# Designing a minibinder for a DUF35 domain-containing protein

The target, a DUF35 domain-containing protein: MTFSEKFQKTTDVKHWLGDMEVDHFLYTAGIAGEAFFVALRDKGVILGTRCELCGITYVPPRIYCEHCFAELNEYTDVGLRGRVRSFTIARLGKDGNELKKPEIFAVIDFGSGTTGLLHKLGEVTPETVKVGLDVEAVLKPKSQRGGHITDIEYFRPVG

The starting 65-residue minibinder: DIYFDFDKAYYFFPFESEDSPWAAIQVEYKGNTYYAILNEDGKLVGVAPDEDAETIDVAEFLEEQ

The predicted pose of the binder on its target:
Amino acid sequence: MTFSEKFQKTTDVKHWLGDMEVDHFLYTAGIAGEAFFVALRDKGVILGTRCELCGITYVPPRIYCEHCFAELNEYTDVGLRGRVRSFTIARLGKDGNELKKPEIFAVIDFGSGTTGLLHKLGEVTPETVKVGLDVEAVLKPKSQRGGHITDIEYFRPVG
Amino acid sequence: DIYFDFDKAYYFFPFESEDSPWAAIQVEYKGNTYYAILNEDGKLVGVAPDEDAETIDVAEFLEEQ
């Protein structure tokens, strides 16, 4: 259990995270989000949806393009390797206590034309993380995947 | 599935670390896209821009008023 036991409406993020039950995920992609998590759980792949008009692949997938508002129904496997587009280092945890080990979160770029997927990094330190770092997903074994973003344990440096 | 609506938030994912759960949301702020990291208390503890940039100071990002 990773979050508060209470469930909140989607319009109050600051209040919501203090009270949300950990077994329920909120995301705006609905049907696309389900496809993403089912594919991750069952096949170990990261899906996106491609907008042919704009040349953008949305990761996680979206059912509408943000730029041209076209309906998106072409799902693609974007692979398990990417590159750090940006990152942030979280140093405070529960109740404002300093973490023993800072957590590093990165926006992962899976290639030209993809949006970014935010996930934590592993096997990297605040001193070694950098923009442009090549990374790969570390997946839980299939038998341990529950259809959650944590089916990806973290992204780690390659090479 | 439940939709997350924080302006332009398109997803919400809880993350696990040792004993400190996190949530990440995609948000729009002043015309730019950011990824906000929230701790279990709902406090903003990290911000990553959707562009080539290394980090943003959380206090500077949280412009009061």

The site centres on target strands bearing F87, T88, F105, V107 and L118, bordered by loops and helices. Every structure and binding outcome here is computed, not measured. Each trial mutates the parent, the best binder so far.

## Around the target's F105 and nearby loops

What do D19E, P21T and W22F do together? Binder D19 and P21 have no steady contacts, while W22 rests on target A90, L99, E103 and F105. The variant ranks higher and becomes the parent. In a shifted pose, F22 keeps those partners except L99. E19 lies against target L99 and K100 and hydrogen-bonds to the backbone of K100 and K101. Its longer reach may help, though no mutation is isolated.

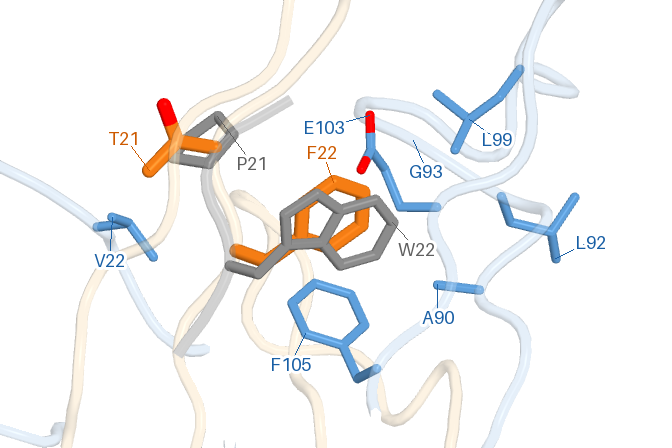
W22F and P21T near target A90, L99 and F105, with old side chains gray, new ones orange and target residues blue. Here and below, any dashes link polar atoms that lie close in one sampled model; the text counts only contacts that most of the models share.

How about E19R, V27A and A48L? E19 holds that target loop, V27 touches target F3 and F7, and A48 meets target F87 and T88. Predicted affinity is lower, and no reliable pose emerges. Arginine may be unwelcome beside two lysines.

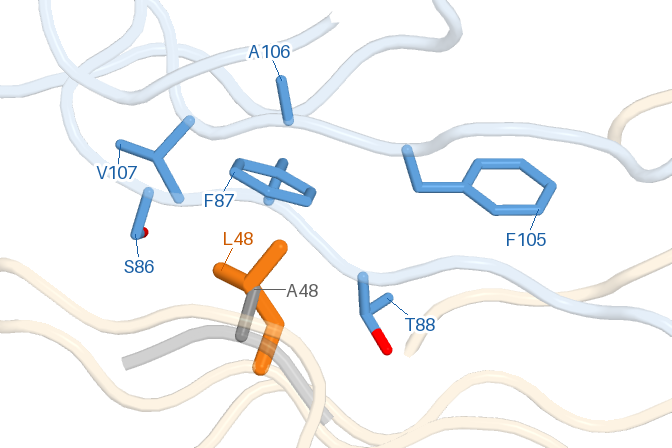
A48L beside target F87 and T88.

Where do Y11I, F15W and D41E lead? Y11 touches target P60, F15 sits among target F105, H119 and I149, and D41 contacts target K94 and D95. The result is a predicted loss. E41 keeps the same partners, including the like-charged D95, but I11 and W15 only graze the target. Lost packing is the likely cost.

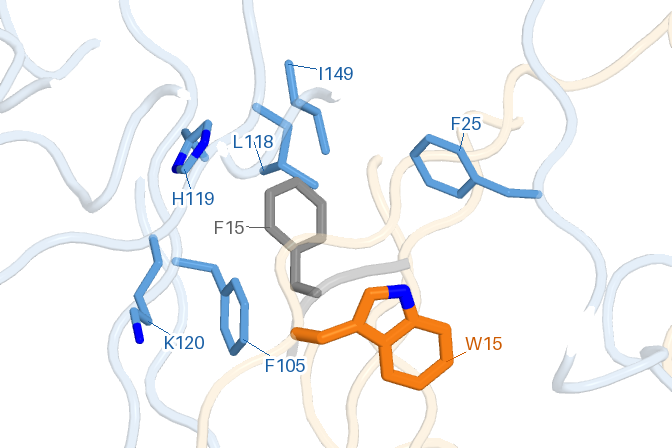
F15W among target F105, H119 and I149.

## The target's strands and the loop at G93

What happens with A48S alone, where alanine meets target F87 and T88? It ranks lower. Serine keeps both neighbours and adds a hydrogen bond to target S86 as the pose shifts. Perhaps that bond does not repay stripping water from a hydroxyl.

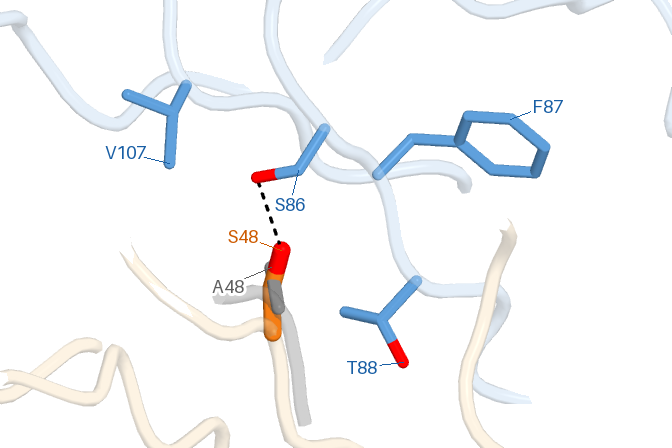
A48S beside target S86, F87 and T88.

And S17A, A24I and N39M? S17 touches target E103, A24 touches target L118, and N39 hydrogen-bonds to the target's G93 backbone. This variant is predicted to bind far worse, with no dependable placement. Methionine lacks asparagine's hydrogen-bonding amide, and isoleucine may crowd the strands.

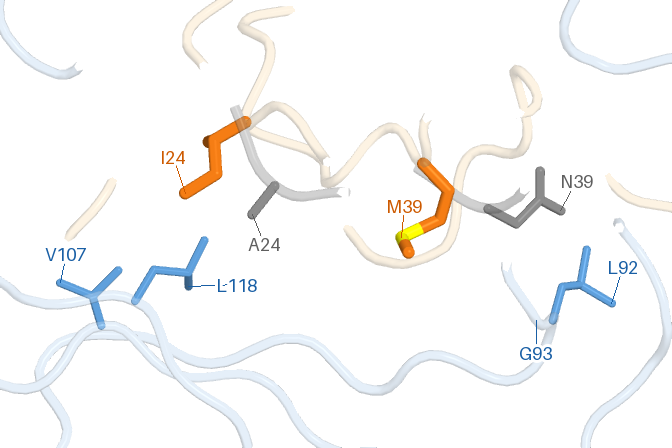
N39M and A24I with target G93 and L118.

How do E19Y, I37L and A53E fare? E19 grips the target's K100 loop, I37 leans on target F105, and A53 brushes target R85, S86 and V131. They bring a large predicted loss and an uncertain pose. Losing the glutamate's backbone bonds is one possible cause.

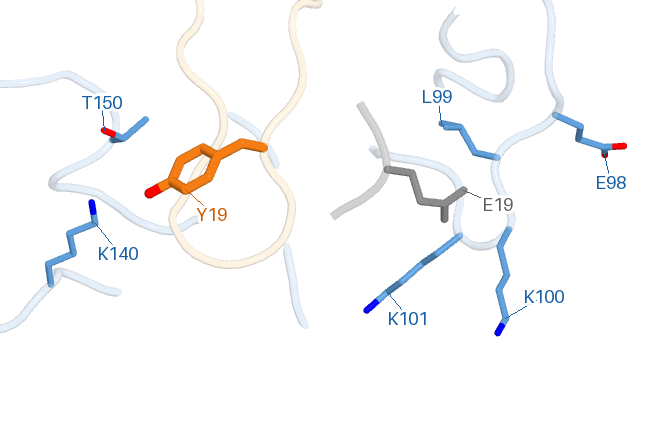
E19Y, overlaid on the earlier design's pose, near target L99, K100 and K101.

What follows from F4A, Y35L and A36V? Of the three, only Y35 steadily touches the target, at V107 and L118. The ranking is about level, so the parent stays. L35 additionally reaches target T88, F105 and A106, while binder F22 loses target A90 and binder P49 stops packing against target S86. Gains and losses may cancel.

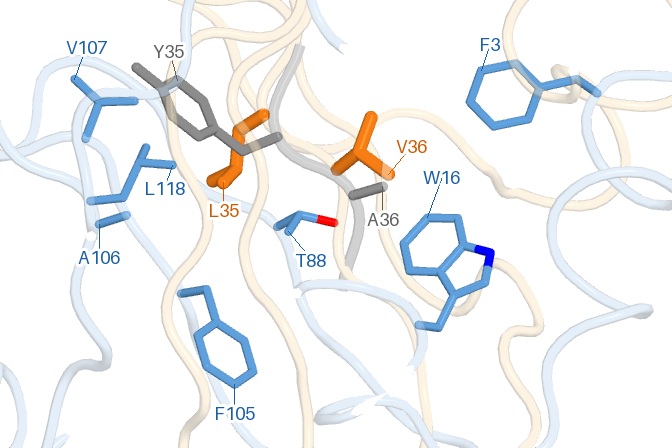
Y35L and A36V with target T88, V107 and L118.

What about I25L, E28Q and V45W? I25 touches target F7, E28 skims target K6, and V45 rests on target A90 and L92. Predicted affinity is much lower, and the binder has no trustworthy position. Tryptophan could be too large for valine's place.

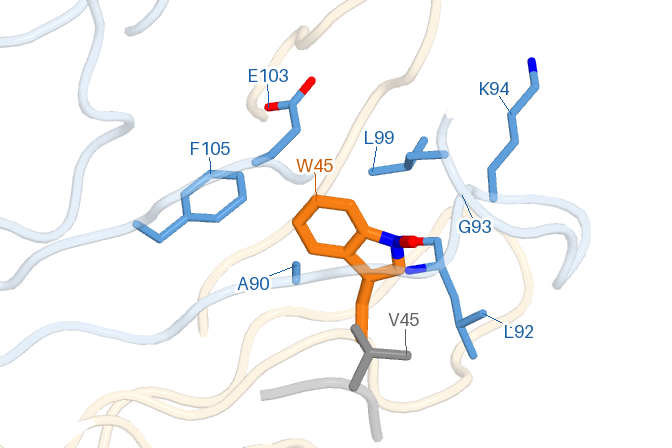
V45W beside target A90 and L92.

What does F22I do, where the ring lies against target A90, E103 and F105? It ranks far lower, without a credible pose. Both tryptophan and phenylalanine pack here, suggesting that the patch needs a flat aromatic face, which branched isoleucine lacks.

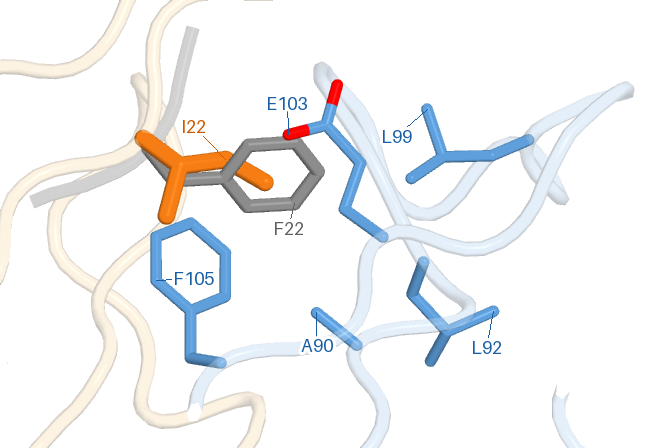
F22I among target A90, E103 and F105.

How does the binder respond to I2M, I37R and L38F? I2 touches target F25, I37 touches target F105, and L38 has no steady partner. The predicted loss is large, and the pose is unresolved. Arginine may be forcing a charge into a nonpolar contact.

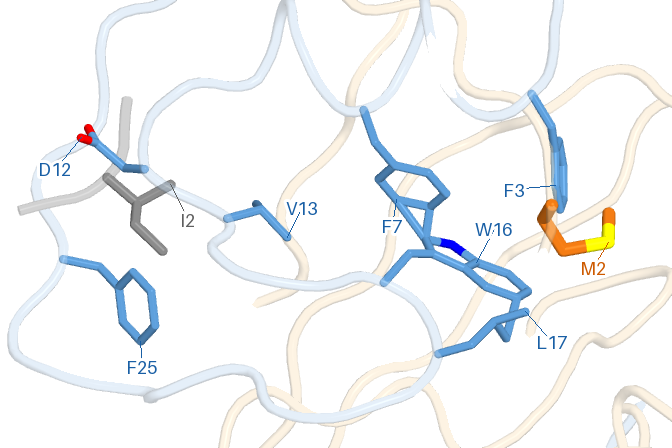
I2M, overlaid on the earlier design's pose, with target V13, W16 and F25.

What comes of N39W, G42I and E51Y? N39 bonds to target G93, G42 has no steady contact, and E51 lightly touches target R85 and S86. The variant is predicted to bind much worse and has no convincing pose. The G93 bond may matter, or the binder's loop may need glycine's flexibility.

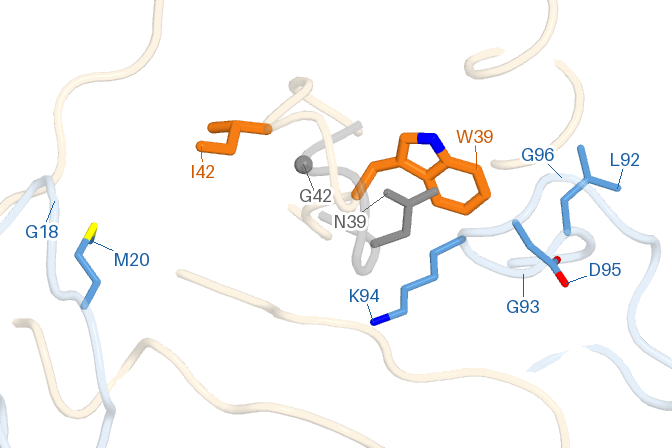
N39W and G42I near target G93, K94 and D95.

## Around the target's L118

What does Y11Q change, where tyrosine rests on target P60? It ranks far higher and becomes the parent. Glutamine keeps P60 and hydrogen-bonds to the backbone of target G116 and L118. The pose shifts, bringing binder Y10 onto target P60 and binder I37 onto target T88. An amide can both donate and accept hydrogen bonds, which probably suits this backbone better than tyrosine or the isoleucine tried earlier.

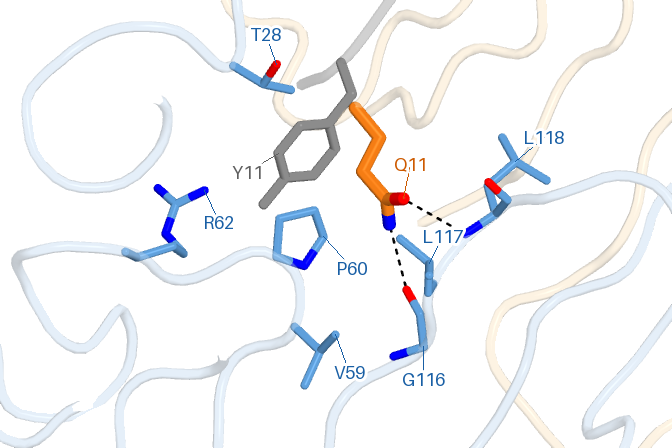
Y11Q with target P60, G116 and L118.

Where do I37L, A53T and E54P take this parent? I37 touches target T88 and F105, while A53 and E54 barely reach the target around V131. Predicted affinity is far lower. L37 keeps only F105, and T53 and P54 remain peripheral. Binder Y10 loses target P60, and binder E16 loses its backbone bond to target K120. Leucine's shape or proline's rigidity could be unsettling the fit.

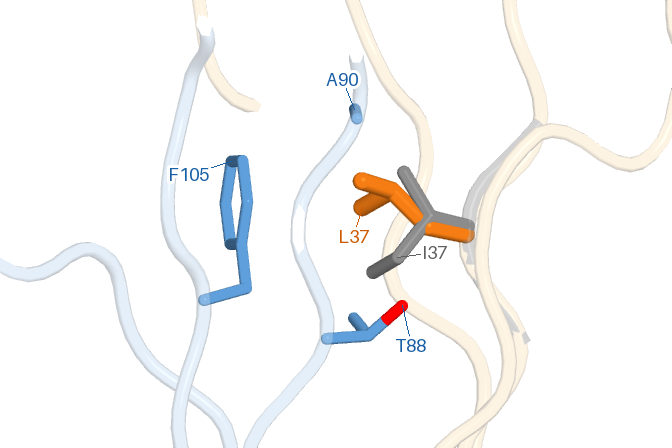
I37L beside target T88 and F105.

What about Q26M, at a residue that just grazes target L118? It ranks lower. Methionine makes no firmer contact, and binder Y10 slips off target P60. The contacts offer no clear explanation.

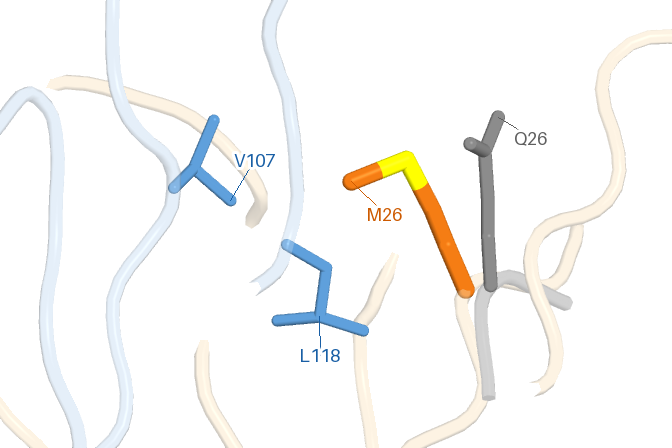
Q26M near target V107 and L118.

What does Y35L do by itself, where tyrosine touches target V107 and L118? It gives a predicted gain and is carried forward. Leucine keeps both and adds target F87, T88 and A106, while binder S20 gains a bond to the target's K94 backbone. A compact nonpolar side chain seems to nestle better here. The earlier level result may reflect its companion mutations or the different parent. Binder Y10 again loses target P60, so that contact looks dispensable.

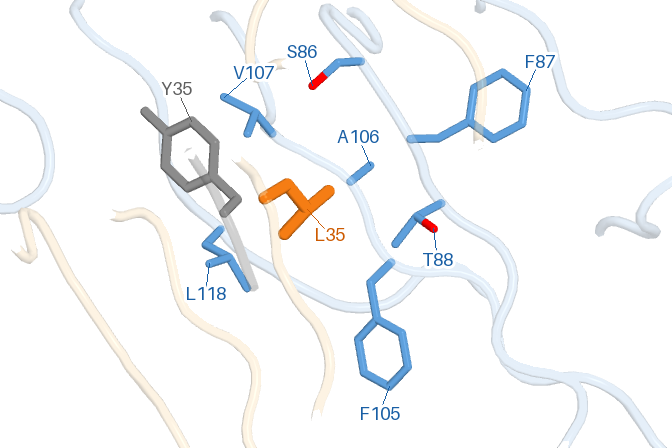
Y35L among target F87, T88, V107 and L118.

How do Y10F, F15M and G46L work out? Y10 touches target R62 and E66, F15 sits among target F105, H119, K120 and I149, and G46 skims target T88 and I89. The variant ranks far lower, with no reliable pose. A lost hydroxyl, a lost ring or added bulk could each contribute.

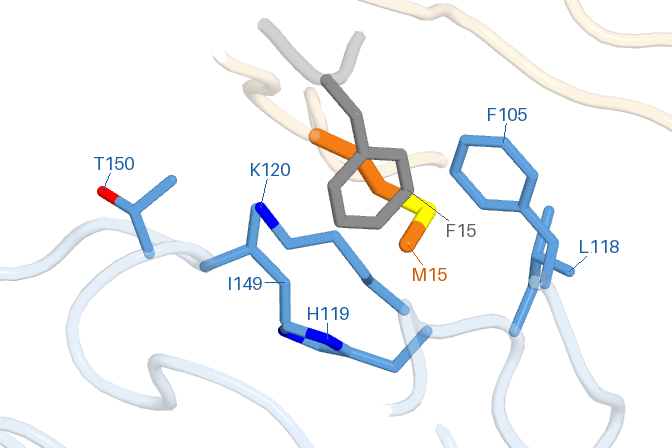
F15M among target F105, H119, K120 and I149.

## The whole interface

The best design carries Y11Q, D19E, P21T, W22F and Y35L: DIYFDFDKAYQFFPFESEESTFAAIQVEYKGNTYLAILNEDGKLVGVAPDEDAETIDVAEFLEEQ

It is predicted to bind far better than the start, with a confidently modelled interface.

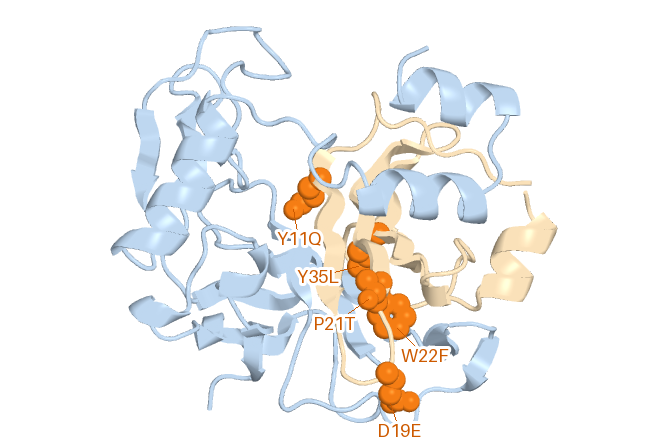
The final complex, with the target pale blue, the binder pale orange and changed side chains as orange spheres.

What does this target want? Single mutations give the clearest guidance. The predictions favor glutamine at binder position 11 for the target's G116 and L118 backbone, an aromatic ring at 22 against target F105, and leucine at 35 between target T88 and V107. With less certainty, they favor keeping binder F15 and I37 for nonpolar packing, and binder E19 and N39 for bonds to the target's loop backbone. Binder V47, P49, D50, D52, A53 and T55 also form backbone bonds along target residues 85 to 89.

The predictions disfavor isoleucine at binder position 22, serine at 48 and methionine at 26. Added bulk at 24, 45, 46 or 48 and arginine at 19 or 37 also look risky, though these appear only in combinations.